# A two-helix minibinder against a bacterial HEPN domain protein

The target, a bacterial HEPN domain-containing protein: MFVIFSRMPYDNFMNMDIHIKFWIESSEDDFQAMIHLCKKGHNTWALFIGHLVLEKLLKAWFIKTNSSNPPFIHDLVRLSEKGNLVLDDEQKDMLDTISTFNIRGRYDDYKKEFYNKCTNAFTQEWVQNISEFKTWINNKLQE

The starting binder, 64 residues long: MNLELIEIIGAWLQKQIERFNKFIRAHSGNMTEEDREFFRQQAELIKEVAEIFLEEVEDYLKKQ

Modelled complex:
């Protein structure tokens, strides 16, 4: 009986707030790096780091809404859905495309195809799209 | 294969490690199950990016 009462929701609540803060702050580091890489013409790295911006913010959202750590998955639409984030069709299409910028664990032919796709024009377009989604989700996180 | 790229990613990795260290210091003492999972996920992300970064460094060095 006392074991149930000795579990302190306060300790778990404080840890989740700290986790949320660290994901958000870490995403800001990624965002600054993405902008810097894009400005210098390092297109594939800009978009690879850029997808991490959104992954981290969606993890922060999951923790805020579920009071637990998210599953360790990289599909951004799935991560948003598990966090009960309501997205319209345009946002889902955007996150599906941004999820393809994750080159972790991909074979060499996937990485080469991604490298060729990342022209300056493509990269600038998707840096802008990532930036707009970042602004949107940050506003949701402050609600 | 650009020294500039290596410098930018290196600086980014250093920031991630510093943030991780600050989190550890803030949790010195009692780690919950959720804290341990959080640490594991952060460490895994750093590792995955570092592995891709190492490939860039090795490619750069082979062309020297």
């Amino acid at each position: 009986m006392f074991v149930i009462f000795s579990r302190m929701p306060y300790d778990n609540f404080m840890n989740m707030d700290i986790h949320i803060k660290f994901w958000i702050e870490s995403s800001e580091d990624d965002f600054q790096a993405m902008i810097h890489l894009c400005k210098k013409g390092h297109n594939t790295w800009a978009l690879f780091i850029g997808h991490l911006v959104l992954e981290k913010l969606l993890k922060a959202w999951f923790i805020k809404t579920n009071s637990s750590n998210p599953p360790f998955i990289h599909d951004l639409v799935r991560l948003s859905e598990k966090g009960n984030l309501v997205l319209d069709d345009e946002q889902k299409d955007m996150l599906d495309t941004i999820s393809t910028f994750n080159i972790r664990g991909r074979y060499d032919d996937y990485k080469k195809e991604f490298y060729n796709k990342c022209t300056n024009a493509f990269t600038q377009e998707w840096v802008q799209n990532i930036s707009e989604f970042k602004t949107w989700i940050n506003n949701k996180l402050q609600e | 294969m650009n020294l500039e790229l290596i410098e930018i990613i290196g600086a980014w990795l250093q920031k991630q490690i510093e943030r991780f260290n600050k989190f550890i210091r803030a949790h010195s003492g009692n780690m919950t199950e959720e804290d341990r999972e959080f640490f594991r996920q952060q460490a895994e992300l750093i590792k995955e990016v570092a592995e891709i970064f190492l490939e860039e460094v090795e490619d750069y060095l082979k062309k020297q």

The binder laid two helices across a mostly helical site. In helix 1, W12 rested against target A33, I49 and L52, while R19 paired with the target's acidic E25 and D29. Helix 2 set F38 against target H19, F22 and W23, ran past the target loop from N69 to H74, and brought V49 and I52 onto target W45 and F48.

All structures and outcomes here came from a structure prediction model rather than from experiment, and real binding may differ. Each candidate was made from the running best and compared with it, beginning with the starting binder.

## Helix 1 and the target's acidic patch

The first candidate combined R19->H with K22->Y, and the pair was predicted to be tolerated, leaving the running best unchanged. Arginine had formed salt bridges with target E25 and D29; histidine instead hydrogen-bonded to D29 and leaned on target F22, which may have offset the loss. Binder position 22 made no lasting contact as either residue.

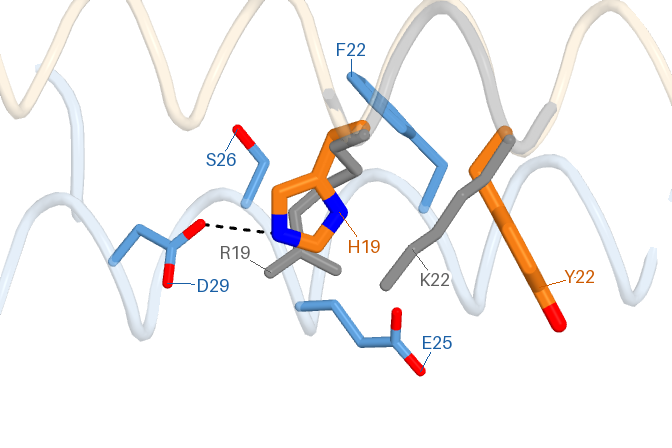
R19->H and K22->Y, with old side chains in gray, new ones in orange, and target F22, E25, S26 and D29 in blue. Throughout, dashed lines are the polar contacts of just the one model drawn; the text goes by what most predictions agree on, which may be fewer bonds.

Q16->L gave neither a better nor a poorer predicted binder and was set aside. Glutamine had hydrogen-bonded to target S26 and K56, whereas leucine only grazed this polar patch. Those hydrogen bonds apparently added little.

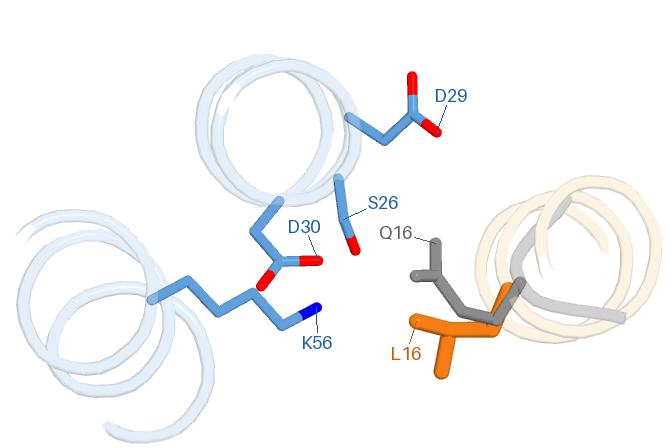
Q16->L beside target S26, D29, D30 and K56.

L5->I, near the start of helix 1, was also predicted to be tolerated without being adopted. Isoleucine lay against target H42 and W45 just as leucine had, although binder I9 lost touch with target L37.

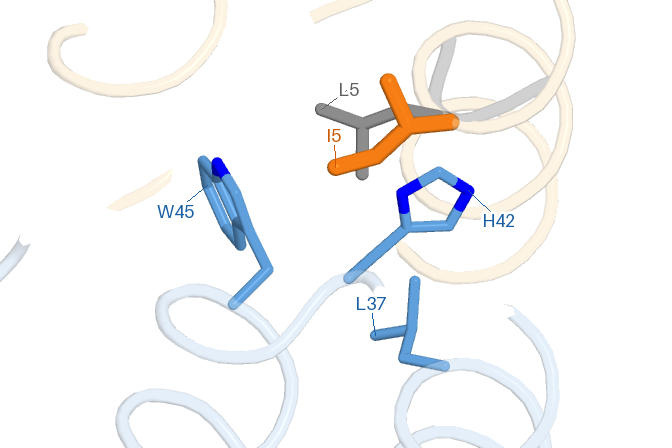
L5->I with target L37, H42 and W45.

Q16->K produced a better predicted binder, which became the running best. Lysine traded the hydrogen bonds to target S26 and K56 for a salt bridge with target D30, despite the nearby positive charge of K56. Since neutral glutamine and leucine had fared alike, the charge pairing was the likely source of the gain.

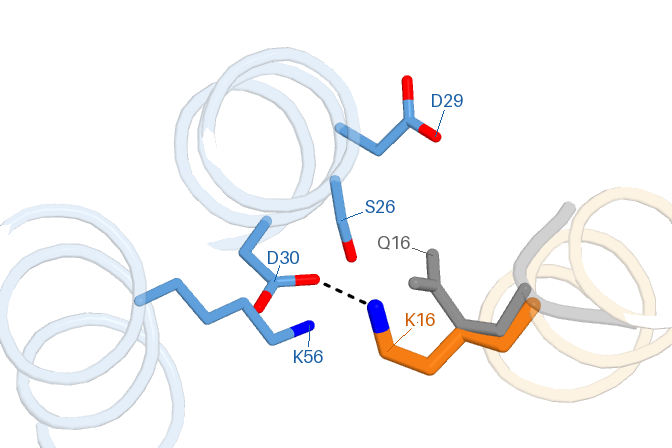
Q16->K among target S26, D29, D30 and K56.

## Helix 2 along the target's loops and aromatic rings

Together, Q41->F and E55->R were predicted to be damaging. Phenylalanine stayed against target F72 but could not make glutamine's hydrogen bond to the backbone of target P70. At binder position 55, reversing the charge removed a salt bridge with target K111, and arginine lay against target Y107 instead. Either loss could have mattered, and the pair did not separate them.

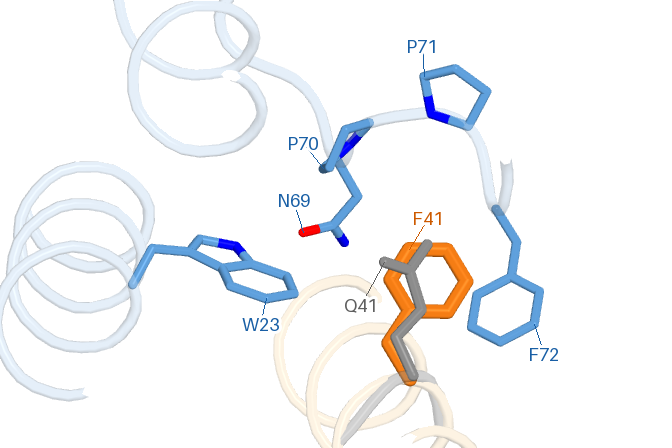
Q41->F with target W23, N69, P70 and F72.

F53->L made a far poorer predicted binder. Both side chains merely brushed target W45, so the direct contacts did not explain the drop. Elsewhere, binder W12 parted from target L52 and binder E48 from target F72. Perhaps the larger ring had helped hold the binder's helices in position.

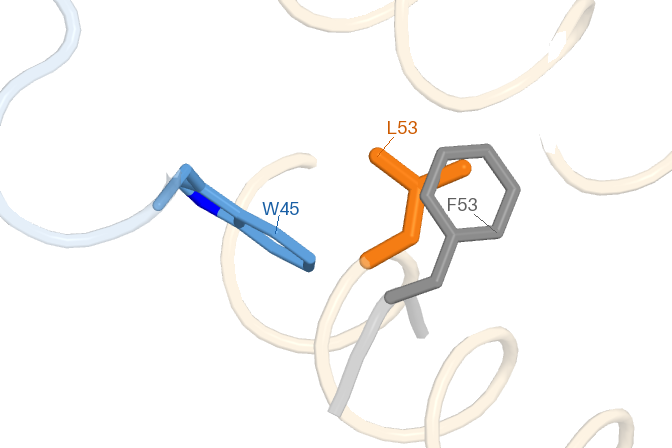
F53->L next to target W45.

The prediction for E48->I was damaging as well. Glutamate had rested on target F72, hydrogen-bonded to target H74 and formed a salt bridge with target R104. Isoleucine kept only packing against R104, which suggested that a hydrocarbon could not stand in for the carboxylate between these polar loop residues.

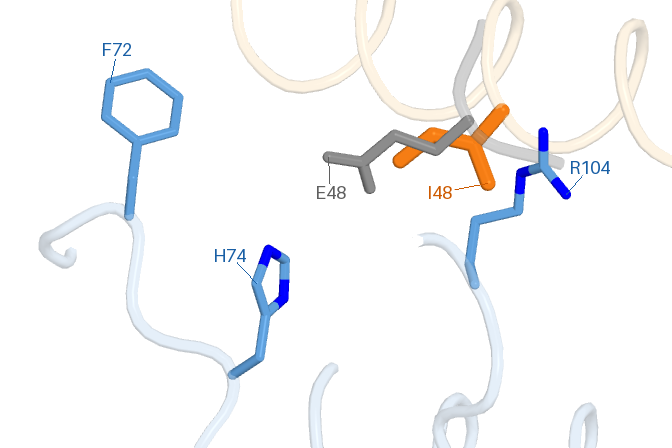
E48->I facing target F72, H74 and R104.

E34->S, at the start of helix 2, was predicted to be advantageous and joined K16 in the running best. Serine touched target Y10 where glutamate had touched target M16, and the backbone hydrogen bond to target N69 survived. A small polar residue may have fitted this edge more easily, though the distant salt bridge between binder E4 and target K40 also re-formed.

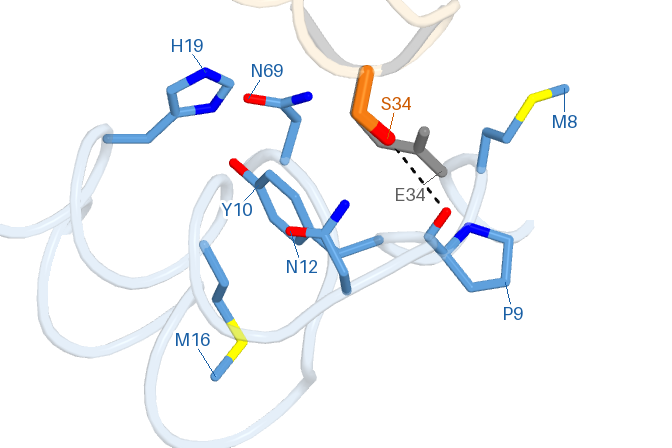
E34->S near target Y10, M16, H19 and N69.

With Q42->E, the candidate was a far poorer predicted binder. Glutamate lay against target F22 and W23 as glutamine had, so the contacts offered no clear cause. The two are nearly the same shape, and one plausible cost was drawing a charge out of water to sit against aromatic rings.

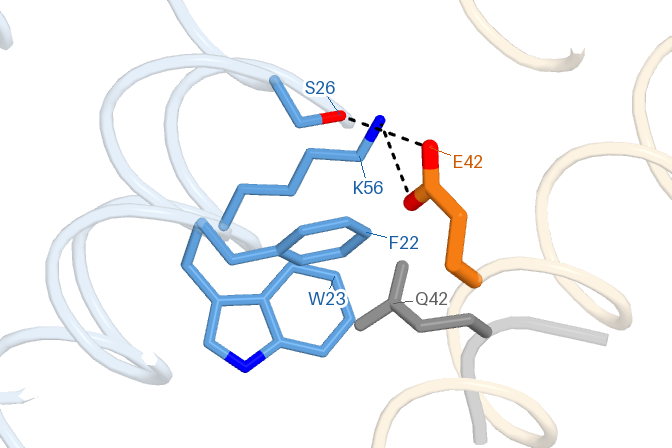
Q42->E with target F22, W23, S26 and K56.

E56->Y was predicted to be tolerated, and the running best stood. Glutamate had only skimmed target W45 in that design, while tyrosine settled against it. The added aromatic contact brought no evident benefit.

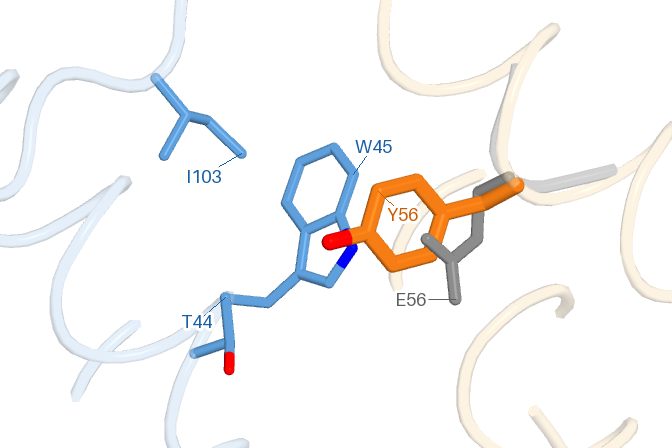
E56->Y beside target T44, W45 and I103.

F38->M yielded a poorer predicted binder. Phenylalanine had nestled among target H19, F22 and W23; methionine kept H19 and W23 but let go of F22. The binder shifted, and its S34 and E37 lost contacts with target N69. The likely trouble was that the side chain gave up aromatic packing without finding new partners.

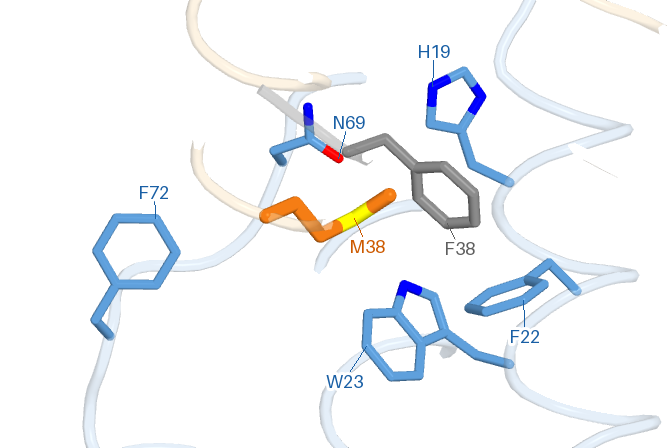
F38->M among target H19, F22, W23, N69 and F72.

E37->A with E56->D left the predicted binding about level, and neither was kept. Alanine scarcely reached target N69, on which glutamate had rested, while aspartate gained a hydrogen bond to target W45. The mutations could each have been neutral, or could have cancelled out.

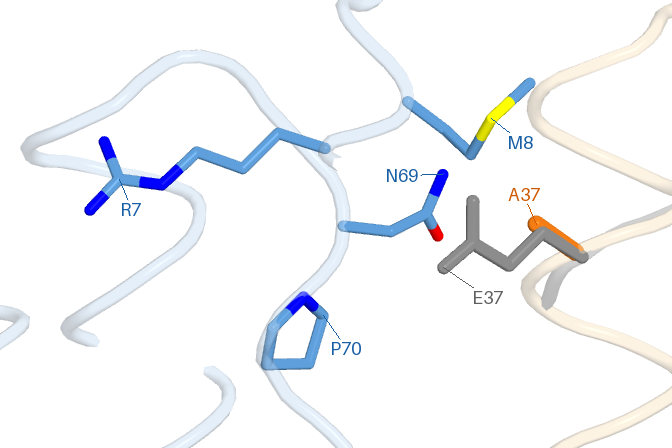
E37->A with target R7, M8, N69 and P70.

## The surface around target K40, H42 and W45

E4->N, early in helix 1, was predicted to be severely damaging. Asparagine preserved the hydrogen bond to target H42 but lost both the packing and the salt bridge with target K40. Glutamate's reach and charge together probably suited that lysine. The salt bridge alone was an incomplete explanation, since it had also lapsed when Q16->K improved the design.

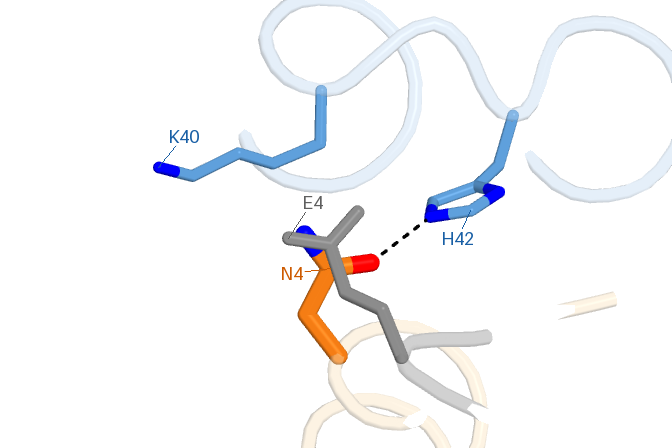
E4->N next to target K40 and H42.

The helix 2 mutation I52->L gave an equally good predicted binder and was not carried forward. Leucine met the same target residues as isoleucine: W45, F48, I103 and R104. This largely hydrophobic patch seemed indifferent to where the side chain branched.

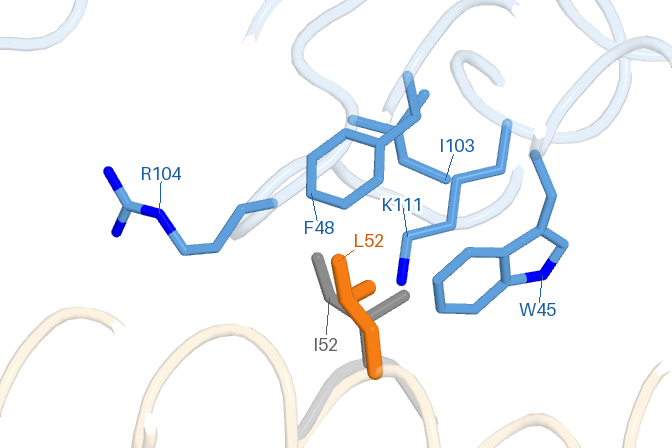
I52->L with target W45, F48, I103 and R104.

L5->A and F20->V, both in helix 1, made a better predicted binder, and both entered the running best. Alanine kept leucine's contact with target H42 but released target W45, which binder M1 and V49 now touched. Binder position 20 hardly reached target F22 before or after. Smaller side chains may have let the helices settle differently, but neither mutation could be credited alone.

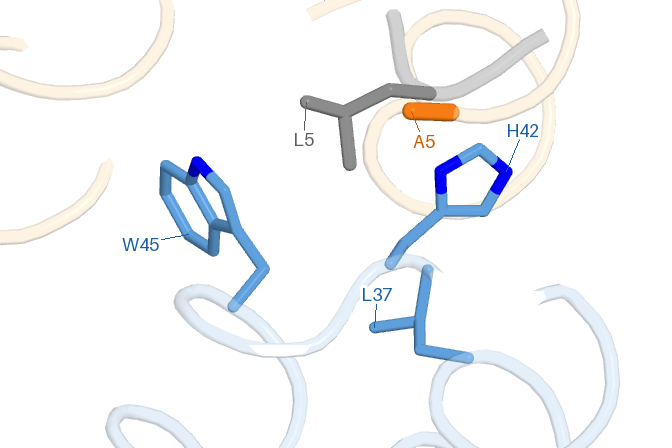
L5->A beside target L37, H42 and W45.

On its own, E56->D was predicted to be tolerated and did not displace the running best. In that design, glutamate lay against target W45 and hydrogen-bonded to both it and target Y115. The shorter aspartate retained only the bond to W45, so the other contacts appeared dispensable.

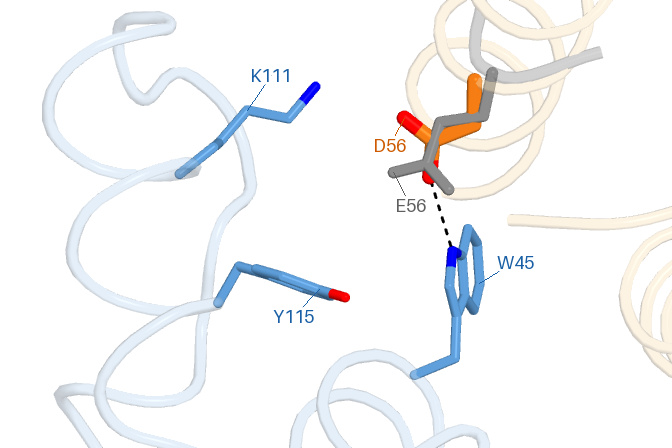
E56->D with target W45, K111 and Y115.

## Target F22, W23 and the neighboring loop

H27->N paired with F38->Q gave a comparable predicted binder, and the pair was not retained. Binder position 27 stayed at the fringe of target I18. Glutamine at 38 left target H19, F22 and W23 for the target loop residues N69, P70 and F72, hydrogen-bonding to the P70 backbone as the binder shifted. That bond, which methionine's side chain could not donate, may have helped compensate for the lost ring.

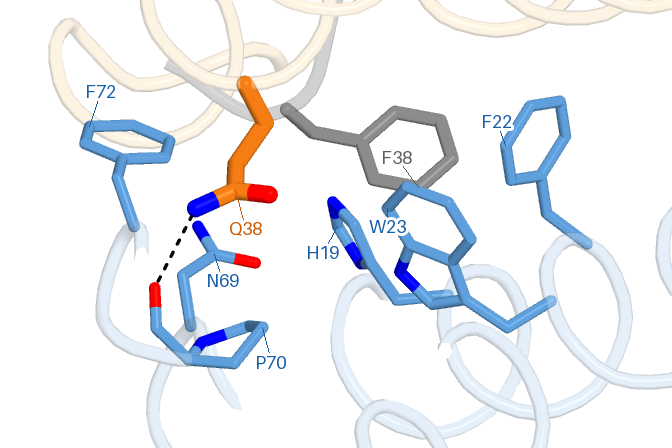
F38->Q among target H19, F22, W23, N69, P70 and F72.

Q42->E, now made in the design carrying A5 and V20, was again predicted to be damaging, though less severely. This time glutamate held on to target W23 but lost target F22, and binder L45 moved off target W23 and F72. A setback in both backgrounds strengthened the inference that this spot disfavored a negative charge.

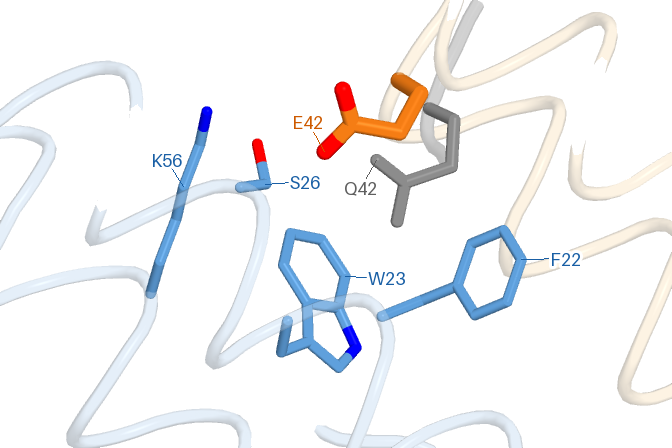
Q42->E beside target F22, W23, S26 and K56.

F38->Q alone was predicted to be tolerated, with no change to the running best. Once more the binder shifted, and glutamine exchanged the aromatic cluster for target N69, P70 and F72, including the backbone hydrogen bond. The alternative arrangement therefore did not depend on H27->N.

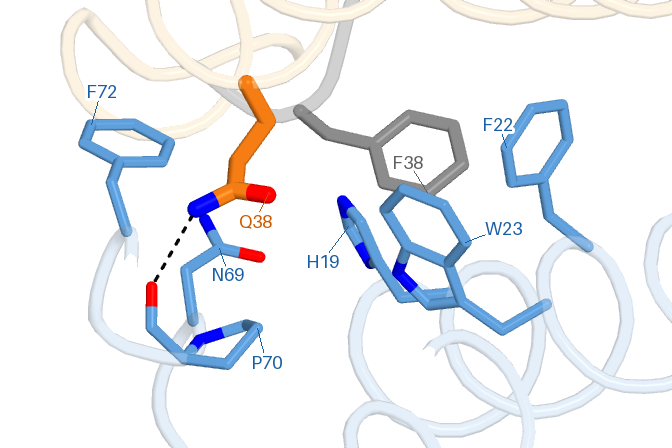
F38->Q with target H19, F22, W23, N69, P70 and F72.

## The interface as a whole

The overall best design carried L5->A, Q16->K, F20->V and E34->S. It was a far better predicted binder than the starting design, and its interface was modelled with confidence.

Its sequence: MNLEAIEIIGAWLQKKIERVNKFIRAHSGNMTESDREFFRQQAELIKEVAEIFLEEVEDYLKKQ

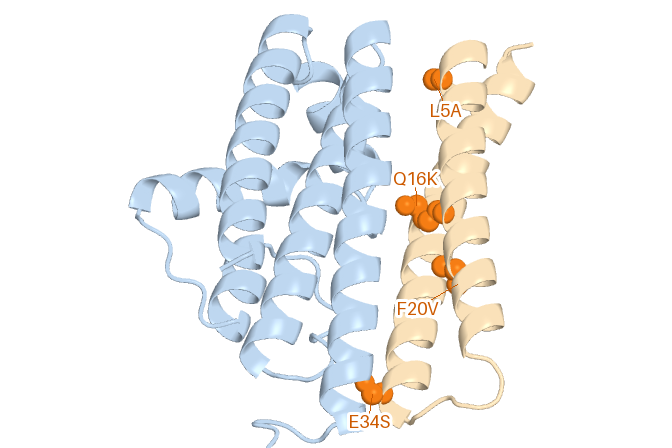
The final complex, with the target in pale blue, the binder in pale orange, and side chains that differ from the start as orange spheres.

What did this target want from a binder? The predictions favored a hydrophobic center bordered by matching charges. Binder I8, I9, W12, F23, L45 and V49 supplied much of the packing, though none was mutated, so their individual worth went untested. Either isoleucine or leucine served at binder position 52, against target W45 and F48.

Among the charges, the predictions favored lysine at binder position 16 for target D30, glutamate at 4 for target K40 and H42, and glutamate at 48 for target H74 and R104. Against target F22 and W23, they preferred neutral glutamine at binder position 42. Binder position 38 accepted either phenylalanine on those rings or glutamine turned toward the loop. Small residues were favored at binder position 34 and, as a pair, at 5 and 20, while 56 was permissive.

The binder mutations that the predictions argued against were an acid at 42, asparagine at 4, isoleucine at 48, methionine at 38, and the combination of phenylalanine at 41 with arginine at 55. They also strongly favored keeping phenylalanine over leucine at 53, even though its direct contact with the target was modest.